The target is an EAL domain-containing protein from Klebsiella pneumoniae, and the sequence used may represent a single domain of it. Its binding site consists of a β-strand, a neighbouring helical surface and the adjoining loops.

Target sequence: MIYIIIMNRAELNSSPSARFVKALKNEALSLVYQPIYRIEDGRICGFEALLRWKDETLGNISPDVFIPLSEREGLQEDVNLFVINHAIREFIHTAIQNEIFLSVNINPSD

Starting minibinder, 81 residues: MINIFIQKKKSILKLEIKNDDGSIVYVEYDYKTGIFSVSDNKGKIKYEDKLILVSLEAEKGRLIFKLKDKDGKLQTLRIKL

Predicted structure:
Amino acid sequence: MIYIIIMNRAELNSSPSARFVKALKNEALSLVYQPIYRIEDGRICGFEALLRWKDETLGNISPDVFIPLSEREGLQEDVNLFVINHAIREFIHTAIQNEIFLSVNINPSD
Amino acid sequence: MINIFIQKKKSILKLEIKNDDGSIVYVEYDYKTGIFSVSDNKGKIKYEDKLILVSLEAEKGRLIFKLKDKDGKLQTLRIKL
């Protein structure tokens, strides 16, 4: 038995900006934590929170691509809030050792 | 660019908020004593009280500290980013 499958036109026509807006609202954005090392002894002294976007279709998308998209869509503040709130929540939940700091960088939307 | 440093050492939570102009706001909270303070890099204390930290969240252009006094009254402190 044969049936006609009509492809989802919305998925085929999704712009990178539309994909980013959707990613901001669901699980496609995440934070990774890059270690920061103390020069004197080479030990980890902190972590930097970095925003990542893994698109289901396009794979890993560089911040150099999606940060301009966020600015164009007027979403810079929403991105800042995502980063800060998720970094704070994850830092509180993580048993990070004493004297290890978390660094979060944001660009003001103004 | 704004940089936020967050550190926890034993019962003390510390935040440093560094702005592009070199100004720094310090927030410190001791879960054991309840002492909550806000100061700047010139040593000026902008706020200090004995409170219970309920939550810390970011809201449009601000860090929002929800704090409860000894009578259980909720207070909100906003720090501009």

The binder's first strand pairs with the target strand, with backbone hydrogen bonds from binder I2, I4 and I6 to target I106, V104 and L102, respectively. On the binder's sixth strand, L56 and A58 rest against the target helix at I88 and I84. All structures and outcomes described here are computational predictions, evaluated at the interface, and none is a measurement.

Candidate 1 introduces I2L and A58Y into the starting design, the initial reference. Binder I2 contacts target I106 and P108, while A58 touches target I84 and hydrogen-bonds through its backbone to N85. The result is a large predicted loss. The binder can no longer be placed reliably, and the effects of the two mutations cannot be separated.

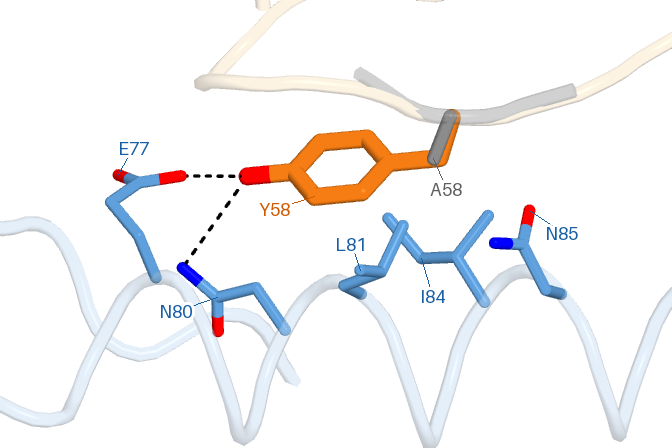
A58Y is shown with target E77, N80, L81, I84 and N85, with the old side chain gray, the new one orange and target residues blue. Each close-up shows one of several predicted models, with close polar atoms joined by dashes; only those that persist from model to model count as bonds in the text.

Candidate 2, K8G, removes a first-strand side chain that lies against target F91. The prediction is essentially unchanged, and the reference stays. G8 only grazes the target. Binder I6 and K9 lose contacts, while L13 reaches target I92 and the K10 backbone bonds to target E99, so these shifts may offset one another.

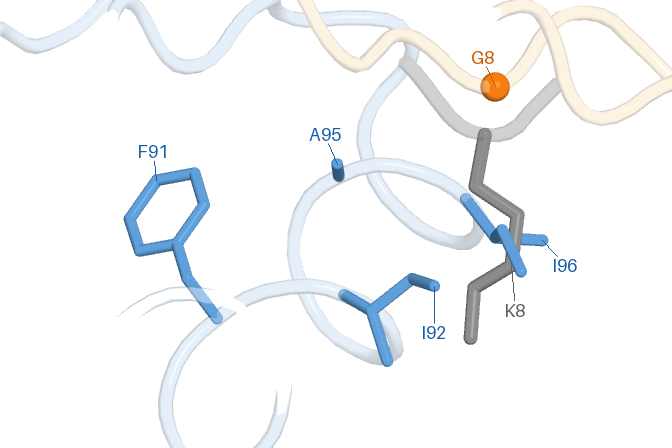
K8G is shown with target F91, I92, A95 and I96.

Candidate 3, E59D, shortens a sixth-strand acidic residue that brushes target L81. There is no clear predicted gain or loss, and it is not adopted. D59 is equally peripheral and keeps the charge, which probably explains the indifference.

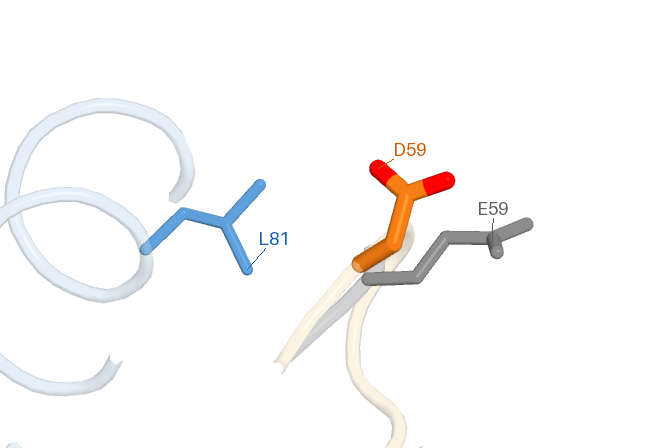
E59D is shown beside target L81.

In candidate 4, M1I replaces the binder's N-terminal residue, which rests on target N105. A large predicted loss follows, with no dependable binding arrangement. A β-branched side chain may fit here less readily than flexible methionine, although the contacts do not explain so large an effect.

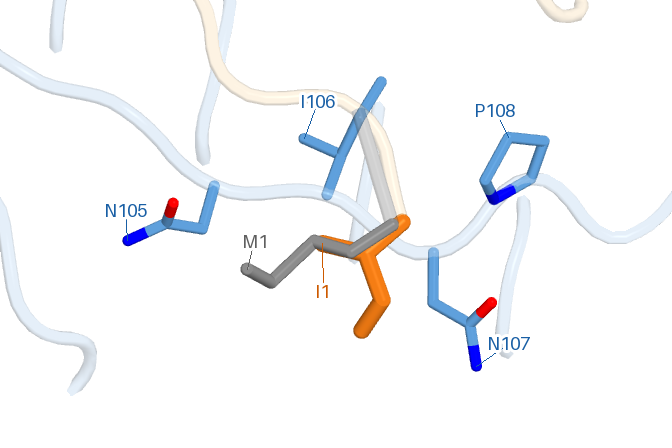
M1I is shown with target N105, I106, N107 and P108.

Candidate 5 pairs E57R with A58Y. Binder E57 scarcely reaches target N85, whereas A58 sits directly against the helix at I84. The pair gives a predicted loss. R57 remains marginal, while Y58 hydrogen-bonds to target E77 and spreads over N80, L81 and I84, so added contacts need not improve a design. Because A58Y is compatible with a defined complex here, I2L may have contributed to the larger loss in candidate 1.

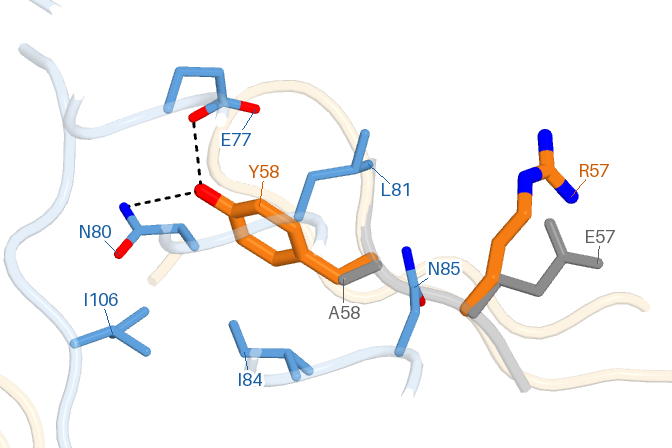
A58Y and E57R are shown with target E77, N80, L81, I84, N85 and I106.

Candidate 6 makes L63W on the binder's seventh strand, where leucine lightly touches target I84 and I88. The predicted loss is large, and the binder's placement becomes uncertain. The bulky indole may crowd the space between the binder sheet and the target helix.

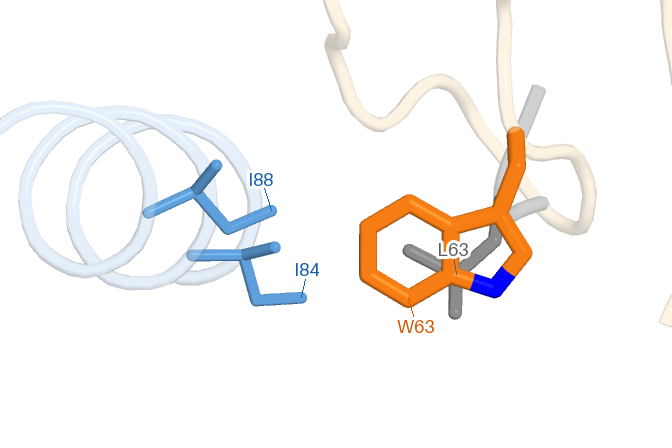
L63W is shown with target I84 and I88.

Candidate 7, F5M, replaces a first-strand aromatic ring lying on target F101 and S103. It yields a predicted gain and becomes the reference. M5 keeps the F101 contact and adds no new partner. Its flexible side chain may settle more easily across the paired strands, but the contacts alone do not establish the reason.

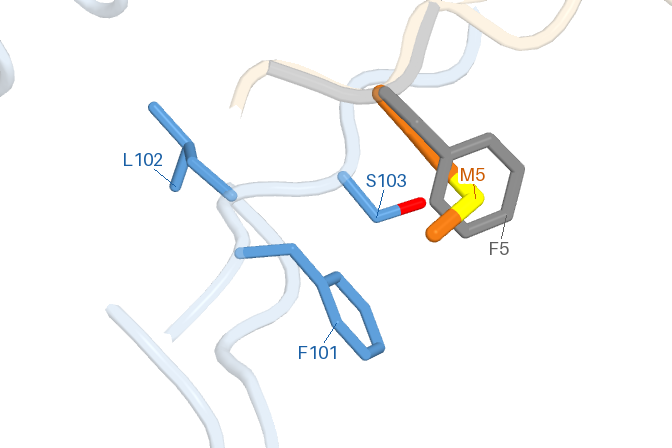
F5M is shown with target F101, L102 and S103.

Candidate 8 combines I4M and L56Q. Binder I4 pairs with target V104 and touches I84, and binder L56 covers target I88. Together the mutations cause a large predicted loss, leaving no well-defined complex. Removing a strand-favouring isoleucine and placing a polar amide against the hydrophobic helix face are both plausible causes.

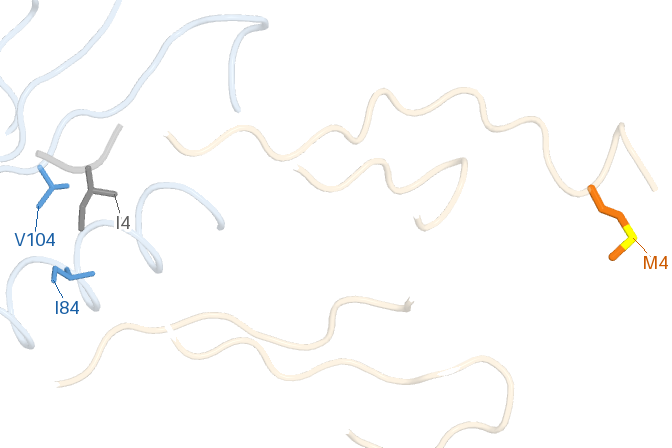
I4M, overlaid on the earlier design's pose, is shown with target I84 and V104.

Candidate 9 carries Q7I and E57F. Binder Q7 contacts target E99 and F101 and hydrogen-bonds to the E99 backbone, while binder E57 only skims target N85. The outcome is a predicted gain, and both mutations join F5M in the reference. I7 keeps the packing without the hydrogen bond, and F57 just reaches target N85 and I88. Binder K8 now bonds to the backbone of target F91, I92 and T94, while backbone bonds from K8 to target E99 and from binder K10 to target N98 disappear. The gain may reflect this lysine capping the helix end, or the strand preference of isoleucine, but neither mutation can be credited alone.

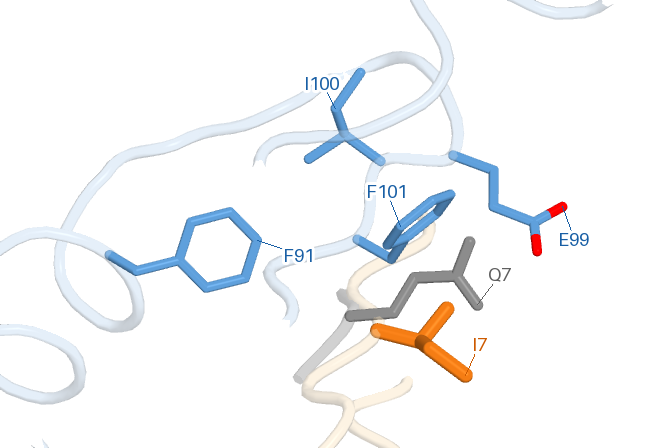
Q7I is shown with target F91, E99, I100 and F101.

Candidate 10 introduces I6L and K60G. Binder I6 pairs with target L102 and touches F91, and binder loop residue K60 has only faint contact with target E77 and L81. The predicted effect is neutral, and neither is kept. L6 preserves the pairing and the F91 contact and also leans on L102, while G60 stays peripheral. Position 6 apparently accepts another aliphatic residue of the same size.

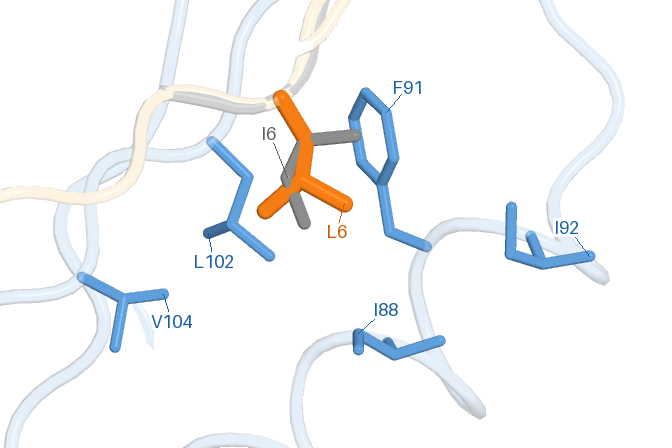
I6L is shown with target I88, F91, I92, L102 and V104.

Candidate 11, I6W, puts tryptophan in place of the same isoleucine beside target F91. This brings a large predicted loss, and no reliable docking emerges. The ring system is probably too big for the space between the target strand and helix.

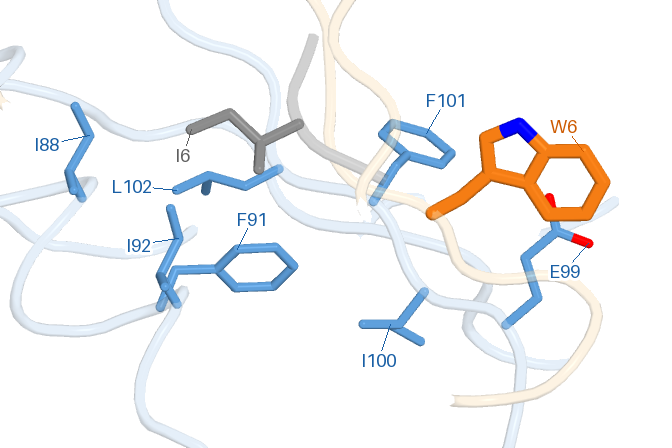
I6W, overlaid on the earlier design's pose, is shown with target I88, F91, I92, E99, I100, F101 and L102.

In candidate 12, K10G and K70E replace two binder loop lysines with no persistent target contact in the reference. The prediction stays level, so the reference stands. G10 grazes target I96 and Q97 and E70 remains unengaged, suggesting that neither side chain matters much to the interface.

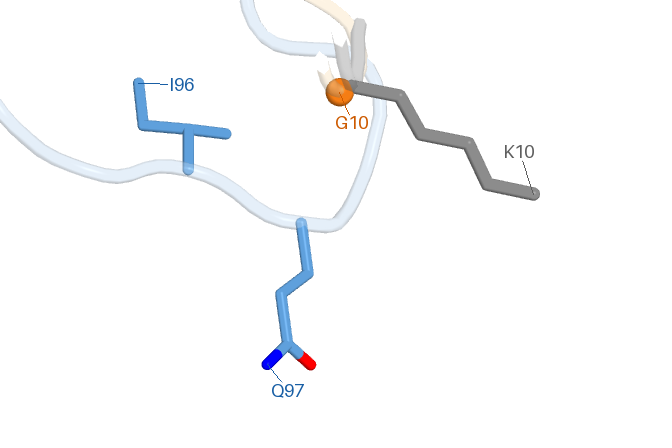
K10G is shown with target I96 and Q97.

Candidate 13 couples I6L with E59K, changing the binder residue beside target F91 and the one that brushes target L81. Neither a gain nor a loss is predicted, and the pair is set aside. L6 again adds contact with target L102, and binder M1 loses contact with target I106. K59 remains at the margin, where charge seems to matter little.

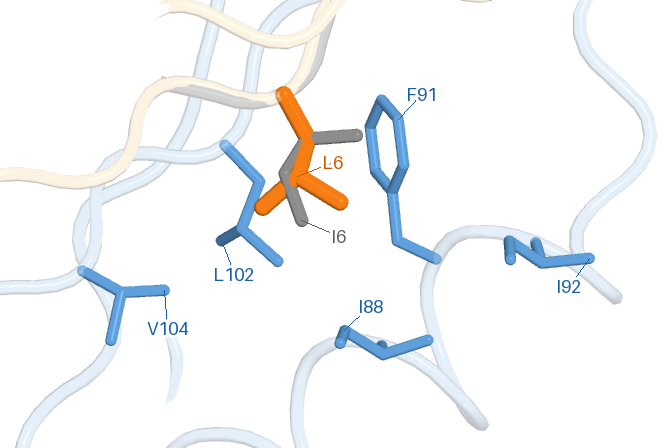
I6L is drawn among target I88, F91, I92, L102 and V104.

Candidate 14, I4R, alters the binder residue that pairs with target V104 and faces I84. The model predicts a large loss and cannot settle on a bound arrangement. A long, charged side chain is probably costly to bury against this hydrophobic surface.

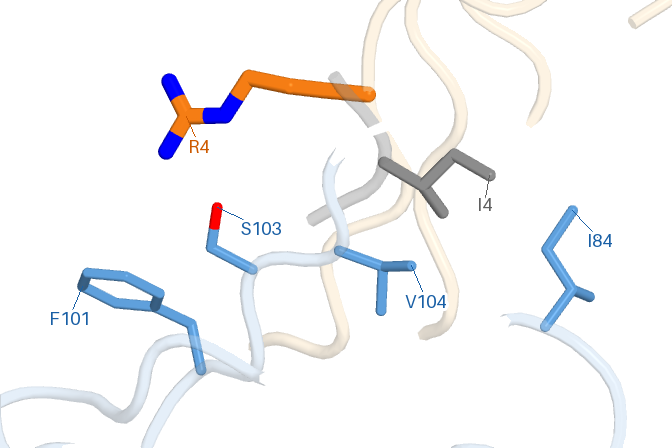
I4R is shown with target I84, F101, S103 and V104.

Candidate 15 combines I6L, beside target F91, with K46A, at a fifth-strand position lacking any stable target contact. The predicted outcome matches the reference, which is retained. L6 contacts target F91 and L102 with its pairing intact, and A46 stays unengaged, consistent with both mutations being tolerated.

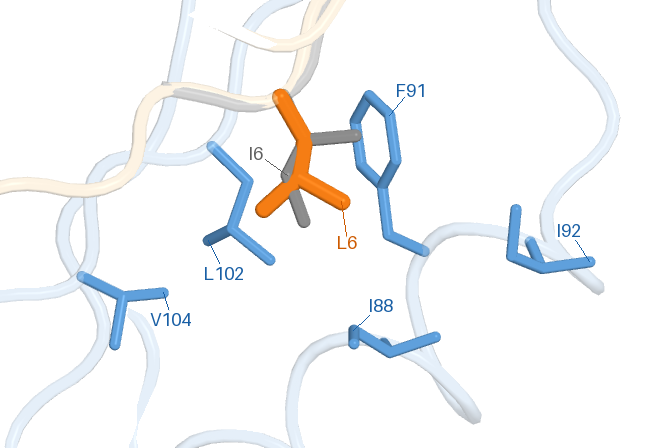
I6L appears with target I88, F91, I92, L102 and V104.

Candidate 16 makes I6R and F57Y. Binder I6 lies against target F91, while F57 is at the fringe of target N85 and I88. A large predicted loss results, without a trustworthy model of the complex. Arginine in a hydrophobic site seems a likelier cause than an added peripheral hydroxyl, although neither is tested alone.

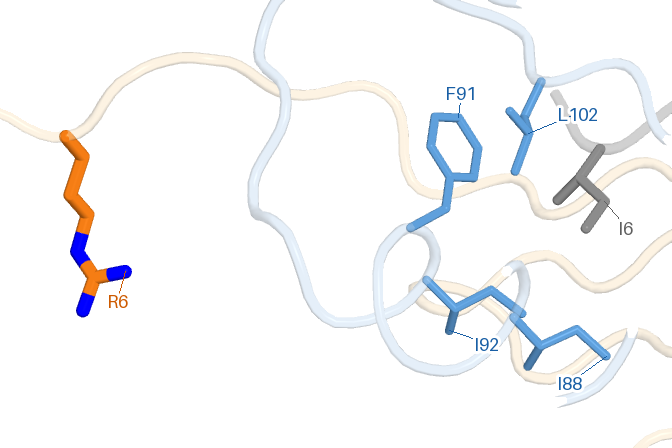
I6R, overlaid on the earlier design's pose, is shown with target I88, F91, I92 and L102.

Candidate 17, I6Y, substitutes tyrosine for the isoleucine that touches target F91 and pairs with L102. It produces a large predicted loss, and the binding mode is unresolved. Taken with tryptophan and leucine, this suggests a space that admits a medium aliphatic side chain but excludes large rings.

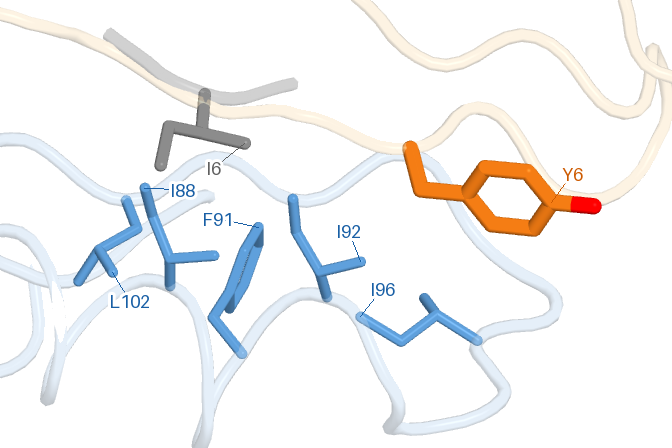
I6Y, overlaid on the earlier design's pose, is shown with target I88, F91, I92, I96 and L102.

Candidate 18 carries K8M and G61N. Binder K8 hydrogen-bonds to the backbone of target F91, I92 and T94 and pairs with I100, and the binder G61 backbone bonds to target E77. The predicted loss is large. M8 retains only packing against F91, and binder I7 loses target E99, while N61 keeps the bond to E77 and adds packing there. Methionine cannot replace the lysine's hydrogen bonds, a plausible cause given that the neutral K8G was tested before they formed. Loss of the loop glycine may also contribute.

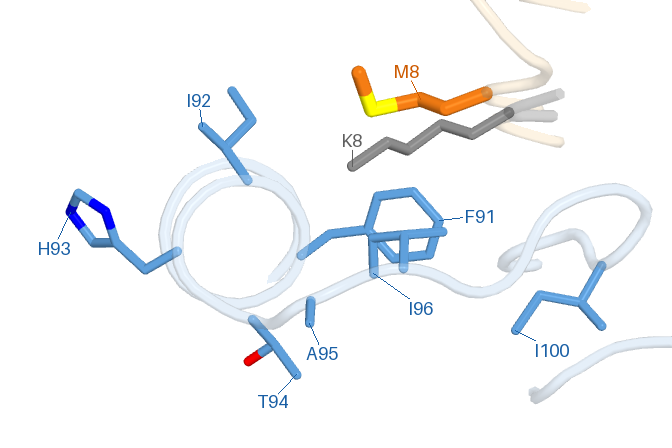
K8M is shown with target F91, I92, H93, T94, A95, I96 and I100.

The best design overall is candidate 9, whose F5M, Q7I and E57F together give a large predicted gain over the start and a confidently modelled interface.

Final sequence: MINIMIIKKKSILKLEIKNDDGSIVYVEYDYKTGIFSVSDNKGKIKYEDKLILVSLFAEKGRLIFKLKDKDGKLQTLRIKL

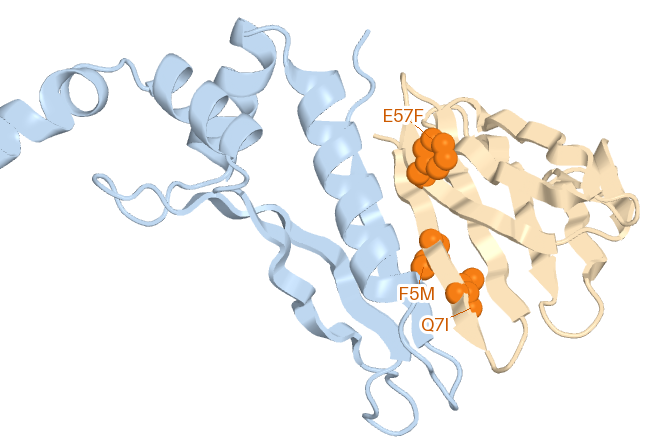
The whole final complex is shown with the target pale blue, the binder pale orange and side chains that differ from the start as orange spheres.

The predictions favour a binder that pairs with the target strand from I100 to I106 through binder positions 2, 4, 6 and 8. Aliphatic side chains suit the core of this pairing: isoleucine at 2 and 4, and isoleucine or leucine at 6. Beside target F101, methionine is preferred to phenylalanine at binder position 5, and isoleucine at 7 is favoured in combination with phenylalanine at 57. The best design also keeps binder M1 against target N105, binder N3 bonded to the target strand and binder K8 bonded to the helix end. Binder L13, L56 and A58 provide nonpolar cover for the helix, and the G61 backbone engages target E77.

The predictions disfavour arginine at binder position 4, large aromatics at 6 or 63, and isoleucine at 1. Paired mutations also argue, less directly, against leucine at 2, methionine at 4 or 8, arginine at 6, glutamine at 56, tyrosine at 58 and asparagine at 61. The mutations tried at peripheral binder positions 10, 46, 59, 60 and 70 make little predicted difference.